Substitutions in a nanobody against a Kaiserbacteria carrier domain protein

The target was a carrier domain-containing protein from Candidatus Kaiserbacteria bacterium, or possibly one domain of it.

Target sequence: MKSYDEIVSEVKELIALKFNFPLEEIQPSSNISTLAKDSIQLFELLLSFEQYYQMEAAYEDVVQMHTVEDVTKYLAKNKYGVTQ

Starting nanobody (VHH) sequence: QVQLVETGGGLVQAGGSLRLSCVASGGIYRLGSMGWFRQAPGKERDFVAGISHDGGLTYYQDSVKGRFTISRDNAKNTVYLQMNSLKPEDTAVYYCKAGVRLRTNPSVIVEVWGRGTLVTVSS

Modelled complex:
Amino acid sequence: MKSYDEIVSEVKELIALKFNFPLEEIQPSSNISTLAKDSIQLFELLLSFEQYYQMEAAYEDVVQMHTVEDVTKYLAKNKYGVTQ
Amino acid sequence: QVQLVETGGGLVQAGGSLRLSCVASGGIYRLGSMGWFRQAPGKERDFVAGISHDGGLTYYQDSVKGRFTISRDNAKNTVYLQMNSLKPEDTAVYYCKAGVRLRTNPSVIVEVWGRGTLVTVSS
């Protein structure tokens, strides 16, 4: 059973890996597009997210998700059925 | 057995245009996010453009932005790369890559690569 805090940790780890960004500098409030070096990293994160979570990310959902916390809440609600 | 087949490559003069197609076939349940990559002789494979499964999000390498357009037709399981204002530096083998849900196991997304199509831009 996956907890909200576990989802936060996983999202941070995916971002750190795909952006080659220090894990310890990523916070729930971090803006994902600001952390990305370029659009290549954003696309790679999209692919990794879809692969890791086995779900498709719809445009209407992605444009609402700016921070690590936004992605975490989306996953918590729509994939795992958990709350903070 | 899912296959991605790129077509539309060829020889074109600098300043010209080409349209690449990547057609997915086989036991496809759903075609996901797709991308175009290219590999010039002696270089690593490099990202060109990407598109989300619903076509709503597009991504471009800086050197092609404004010249190349990625699009998709999900009814045909096809992704396109319209390449305008071509330069000799665009010469490469172009590959498509897709995430695919298979009919035999639709709960899993697997990555599939095409075998490439050669684009040569002469000066």

Numbering is sequential along each chain and follows no antibody scheme. Every structure and binding outcome here was computed, and none was measured.

The site was largely helical. It comprised the target's hydrophobic Ile40, Leu42, Phe43, Leu46 and Leu47, polar Ser39, Glu44, Glu50 and Gln51, a loop from Gln54 to Ala58, and then Tyr59, Glu60 and Val62. In the starting model, binder Phe47 and Tyr59 covered the patch around target Phe43, binder His53, Asp54 and Leu57 lay along the loop and the following helix, and CDR1 and CDR3 met polar residues. Both chains had a tyrosine at position 59.

1. The first trial changed binder serine 33 to tryptophan, tyrosine 59 to valine and arginine 101 to tyrosine. Ser33 had hydrogen-bonded to target Glu50, and binder Tyr59 had rested on target Ser39, Leu42, Phe43 and Leu46. Arg101 had formed a salt bridge with target Glu56 and a hydrogen bond to the Gln54 backbone. Introducing these substitutions was predicted to lower binding sharply. No reliable pose emerged. Replacing several contact residues at once probably undermined the interface, but their effects could not be separated.

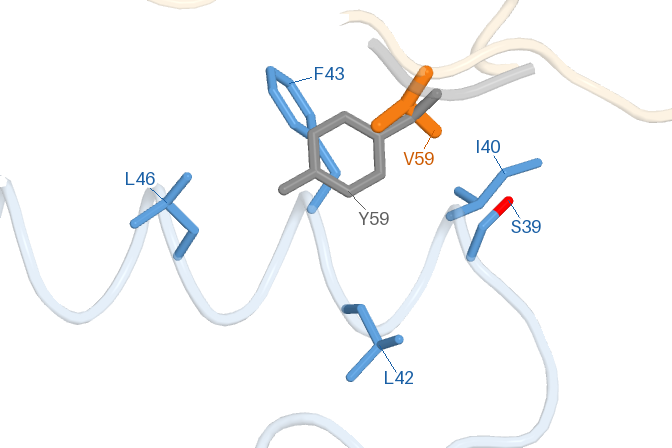
Binder tyrosine 59 to valine, with the old side chain in gray, the new one in orange and target Ser39, Ile40, Leu42, Phe43 and Leu46 in blue. Each close-up shows one of several predicted models, with close polar atoms joined by dashes; the text follows the consensus of the predictions, so the two can differ.

2. Working again from the starting design, this trial changed serine 52 to arginine in CDR2, where the serine had grazed target Leu46. Predicted affinity was severely compromised. Arg52 and binder His53 gained hydrogen bonds to the target Ala57 backbone, but His53 left target Ala58, Leu57 left target Val62, and Arg101 lost its bond to target Gln54. The long side chain seemed to fit only by displacing its neighbours.

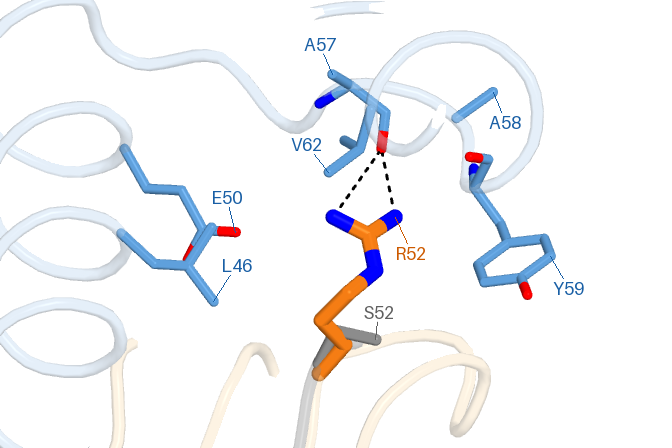
Binder serine 52 to arginine, with target Leu46, Glu50, Ala57, Ala58, Tyr59 and Val62.

3. The substitution was glycine 56 to phenylalanine in CDR2, at the edge of target Tyr59. Introduced into the starting design, it was a predicted setback for binding. Phe56 lay against that tyrosine, while binder His53 exchanged its packing on target Ala58 for a hydrogen bond to the Ala57 backbone. Glycine permits backbone shapes that other residues resist, and this may have mattered more than the added aromatic contact.

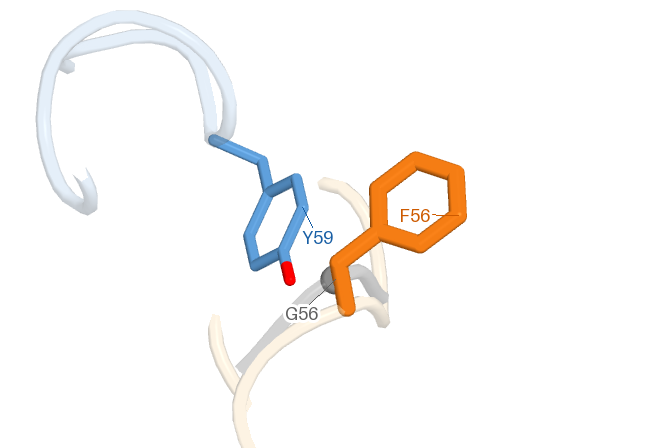
Binder glycine 56 to phenylalanine, beside target Tyr59.

4. This trial changed binder glycine 56 to tryptophan, again replacing a glancing contact with target Tyr59. The variant was predicted to bind more weakly than the best design so far. Trp56 settled against the tyrosine, and binder His53 made the same exchange as before. The matching results suggested that this turn accommodated large rings poorly.

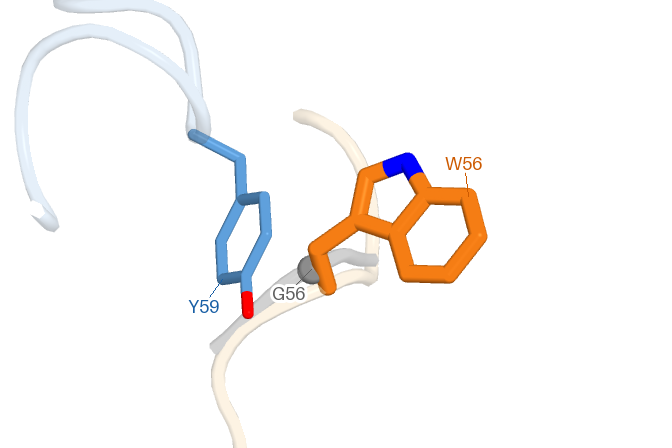
Binder glycine 56 to tryptophan, beside target Tyr59.

5. The binder substitutions were tyrosine 59 to tryptophan, isoleucine 109 to phenylalanine and glutamate 111 to histidine. Binder Tyr59 had covered the hydrophobic patch. In CDR3, Ile109 had leaned on target Glu50 and Gln54, its backbone bonding to Gln51 and Gln54, and Glu111 had just reached Gln51. Against the best design so far, the variant ranked far lower for predicted binding. Trp59 lost target Leu42. Phe109 added target Met55 and Glu56 but lost the Gln51 bond, while His111 touched target Leu47 and bonded to Gln51. The larger rings may have spoiled the fit despite the new contacts, though no substitution was tested alone.

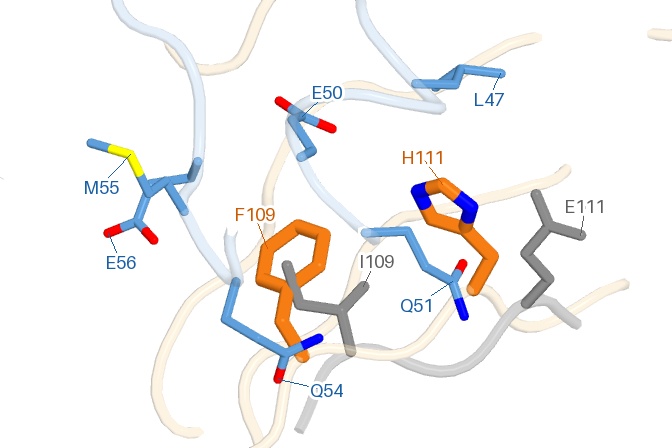
Binder isoleucine 109 to phenylalanine and glutamate 111 to histidine, with target Leu47, Glu50, Gln51, Gln54, Met55 and Glu56.

6. Next came glycine 35 to tryptophan in CDR1, where the glycine had lightly touched target Phe43. The result was modelled as a much looser binder than the best design so far. It could not be placed on the target with confidence. A plausible reading was that glycine left room for Phe43 and the indole filled that room.

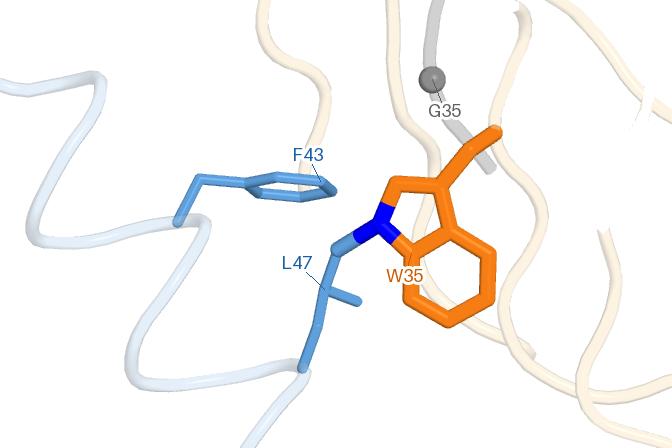
Binder glycine 35 to tryptophan, with target Phe43 and Leu47.

7. This trial changed binder glycine 35 to aspartate, glycine 56 to asparagine and serine 107 to threonine. The old residues had brushed target Phe43, Tyr59 and Gln54, respectively. Introducing the set was predicted to lower binding greatly. The pose was again uncertain. A charge beside Phe43 would be costly, and crowding at position 35 would agree with trial 6, but the other substitutions could also have contributed.

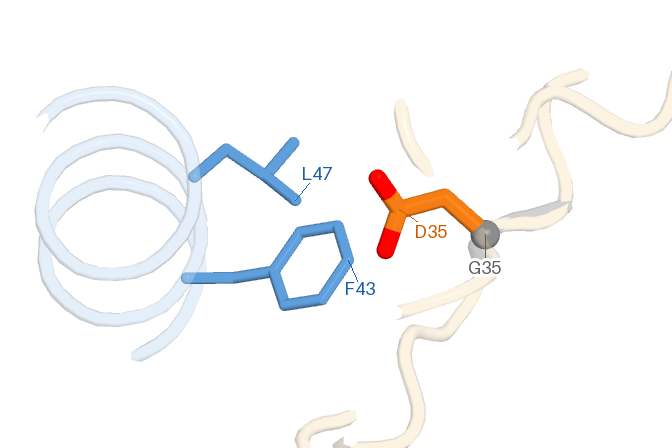
Binder glycine 35 to aspartate, laid onto the earlier design's pose, with target Phe43 and Leu47.

8. The starting design's CDR3 received glycine 99 to asparagine, serine 107 to glycine and valine 110 to isoleucine. Gly99 had made no consistent target contact, while Ser107 and Val110 had skimmed target Gln54 and Gln51, respectively. Predicted affinity was improved, and this became the best design so far. Asn99 lay against target Gln51 and hydrogen-bonded to Glu50, Gln51 and the Leu47 backbone. Gly107 stayed marginal, and Ile110 had no lasting contact. Binder Ser33 gained packing on target Leu46 and a backbone bond to Glu50, and binder Lys97 reached target Leu47. An amide both donates and accepts hydrogen bonds, which suited this polar stretch and might explain the gain, but Asn99 was never isolated.

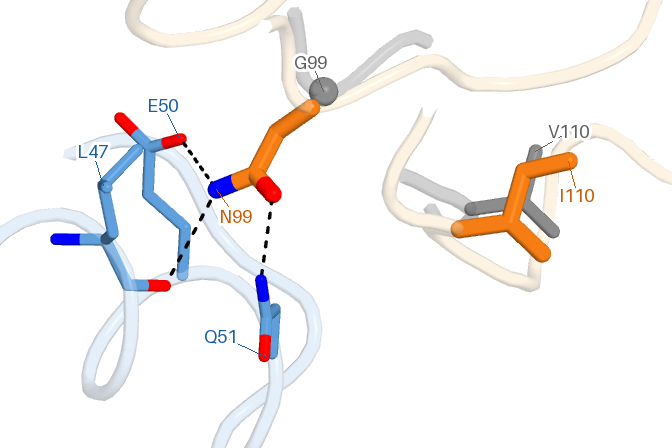
Binder glycine 99 to asparagine and valine 110 to isoleucine, with target Leu47, Glu50 and Gln51.

9. With those substitutions carried forward, the trial changed glycine 50 to valine in CDR2, another glycine just within reach of target Phe43. In this binder it was a major predicted setback. The model gave no dependable pose. As at position 35, the absence of a side chain probably made space for the target's ring.

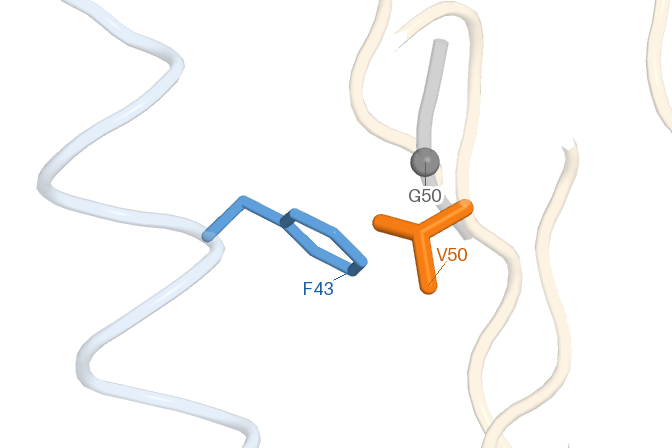
Binder glycine 50 to valine, beside target Phe43.

10. The trial changed binder tyrosine 59 to phenylalanine, removing the hydroxyl from the ring that covered target Ser39, Leu42, Phe43 and Leu46. The variant was predicted to bind about as strongly as the best design so far and was not retained. Phe59 lost Ser39 but kept the hydrophobic contacts, suggesting that the ring did most of the work.

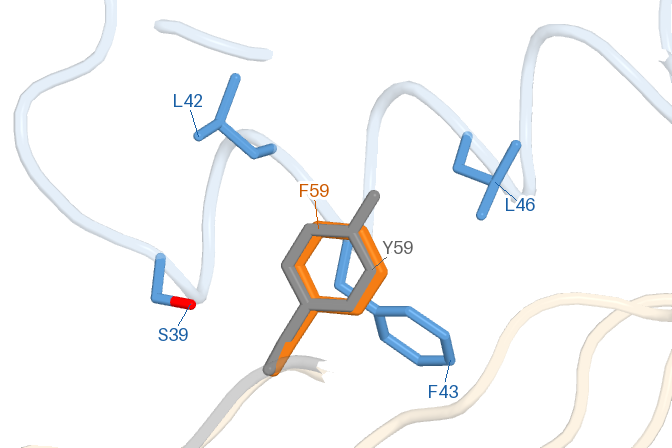
Binder tyrosine 59 to phenylalanine, with target Ser39, Leu42, Phe43 and Leu46.

11. The binder substitutions were glycine 32 to tyrosine, methionine 34 to phenylalanine and isoleucine 109 to leucine. In CDR1, Gly32 had grazed target Glu50 and Glu56, and Met34 had grazed target Phe43. Ile109 had contacted target Glu50 and Gln54. Compared with the best design so far, the variant ranked far lower for computed binding. Phe34 and Leu109 kept the old contacts, and Tyr32 met target Glu56. However, binder Arg101 lost its salt bridge to that glutamate, and binder Lys97 left target Leu47. Tyr32 may have displaced the arginine, or Phe34 may have crowded the binder's interior.

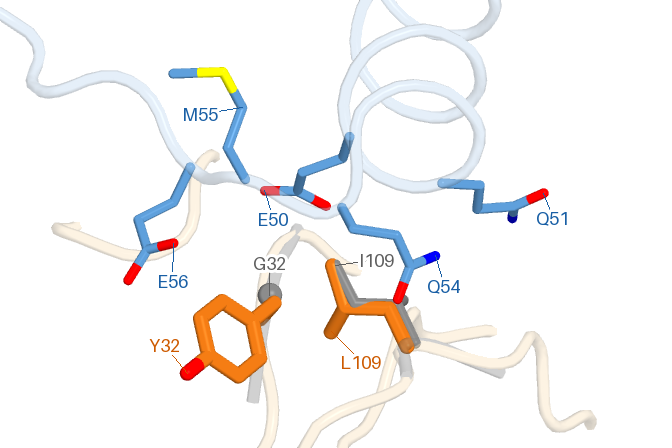
Binder isoleucine 109 to leucine and glycine 32 to tyrosine, with target Glu50, Gln51, Gln54, Met55 and Glu56.

12. Under evaluation was binder methionine 34 to valine, at a position with only faint contact to target Phe43. The result was predicted to be a tighter binder than the best design so far, which it replaced. Val34 remained just as peripheral, and the contacts that binder Ser33 and Lys97 had gained in trial 8 disappeared, so the contacts did not explain the improvement. This position usually points into a nanobody's core, where a compact, beta-branched residue may have supported the strand better.

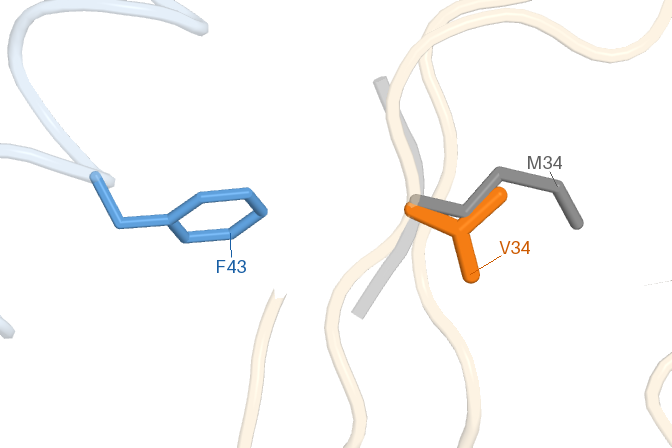
Binder methionine 34 to valine, with target Phe43.

13. On the design now carrying Val34, the trial changed isoleucine 51 to phenylalanine in CDR2. Ile51 had scarcely touched target Phe43. The substitution was predicted to lower binding substantially. Phe51 made no closer contact, and the backbone of binder Tyr60 lost its hydrogen bond to target Ser39. A bulky ring at this normally inward-facing position may have distorted CDR2.

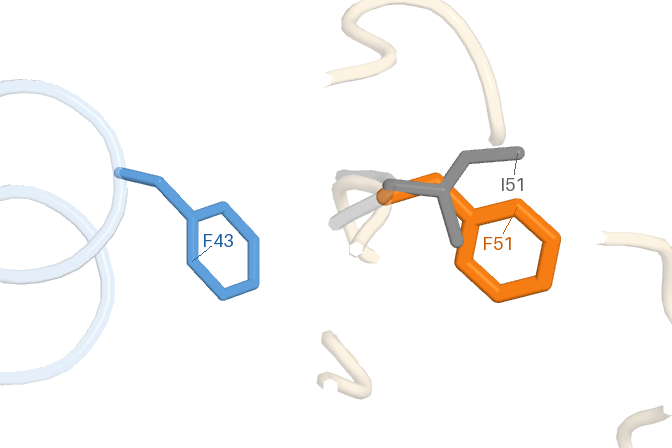
Binder isoleucine 51 to phenylalanine, with target Phe43.

14. At the same position on the fringe of target Phe43, the substitution was binder isoleucine 51 to methionine. Predicted affinity was compromised, though less than with phenylalanine. The contacts were unchanged and offered no explanation. Both results were consistent with isoleucine's shape supporting CDR2 from within.

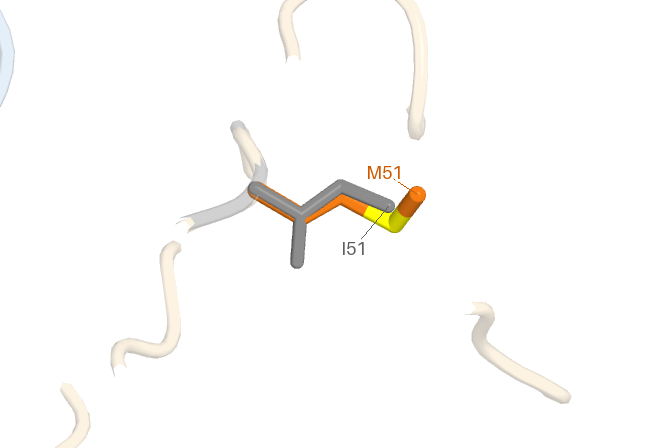
Binder isoleucine 51 to methionine, with no target residue near enough to be drawn.

15. This trial changed leucine 57 to tyrosine in CDR2, where the leucine had rested against target Tyr59 and Val62. In this binder it was a roughly neutral change for predicted binding, and leucine was kept. Tyr57 preserved that packing and added a hydrogen bond to the target Val63 backbone. The bond may only have replaced one to water, yielding little net benefit.

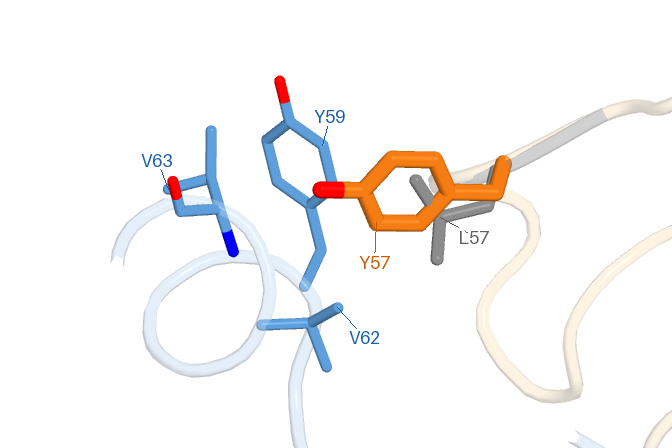
Binder leucine 57 to tyrosine, with target Tyr59, Val62 and Val63.

16. The binder substitutions were valine 34 to alanine, tyrosine 59 to glutamine and valine 108 to threonine. Val34 and Val108 had brushed target Phe43 and Gln54, respectively, while binder Tyr59 had covered the hydrophobic patch. The variant was predicted to bind more weakly than the best design so far. Gln59 bonded to target Ser39 and still touched Phe43 but lost Leu42 and Leu46, and binder Tyr60 lost its bond to Ser39. Ala34 and Thr108 made only slight contacts. Losing the ring was a plausible cause, although it was not tested separately.

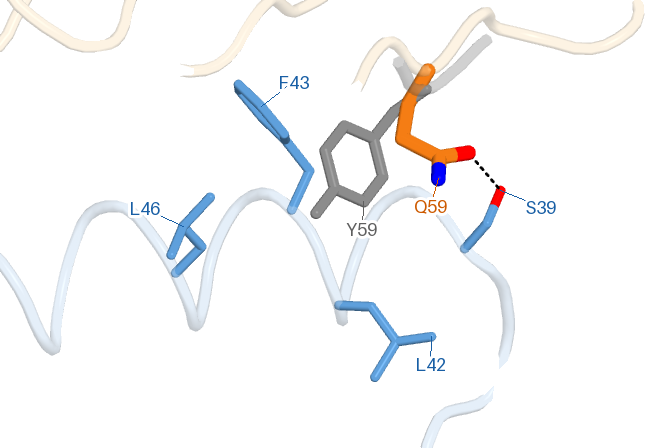
Binder tyrosine 59 to glutamine, with target Ser39, Leu42, Phe43 and Leu46.

The best design overall came from trial 12 and carried methionine 34 to valine, glycine 99 to asparagine, serine 107 to glycine and valine 110 to isoleucine. It ranked far above the start for predicted binding, and its interface was modelled with confidence.

Final sequence: QVQLVETGGGLVQAGGSLRLSCVASGGIYRLGSVGWFRQAPGKERDFVAGISHDGGLTYYQDSVKGRFTISRDNAKNTVYLQMNSLKPEDTAVYYCKANVRLRTNPGVIIEVWGRGTLVTVSS

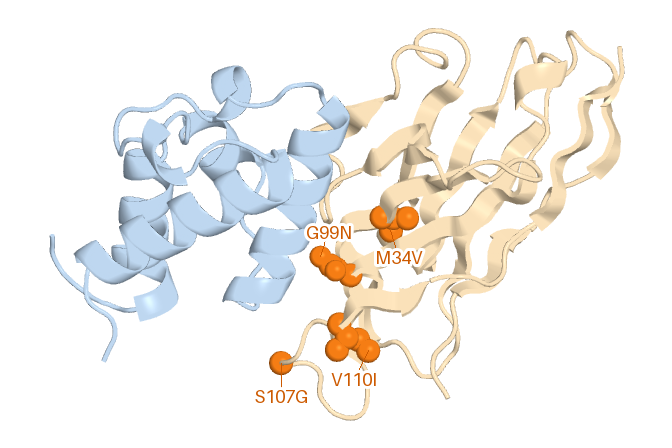
The whole final complex, with the target in pale blue, the binder in pale orange and side chains that differ from the start as orange spheres.

Against this target, the predictions favored aromatic cover for the hydrophobic patch, with binder Phe47 on target Ile40 and Phe43, and tyrosine or phenylalanine at binder position 59 on target Leu42, Phe43 and Leu46. Leucine or tyrosine at binder position 57 served about equally against target Tyr59 and Val62.

Around that packing, they favored complementary polar groups. Binder Ser33 bonded to target Glu50, and Asn99, which arrived with Gly107 and Ile110, bonded to target Leu47, Glu50 and Gln51. Binder Lys97 and Arg101 formed salt bridges with target Glu44 and Glu56, respectively. The backbones of binder Tyr60 and Ile109 held target Ser39 and Gln54. Binder His53 and Asp54 bonded to the target backbone at Ala57 and Tyr59, although Asp54 sat near the like charge of target Glu60.

Binder residues with little direct contact mattered too. The predictions favored glycine at 35 and 50 beside target Phe43, glycine at 56, serine at 52, and beta-branched valine at 34 and isoleucine at 51. They disfavored added bulk at these positions, even where it created new contacts, as well as the combinations that removed the six-membered ring at binder position 59 in favor of a small or polar side chain or broke the salt bridge to target Glu56.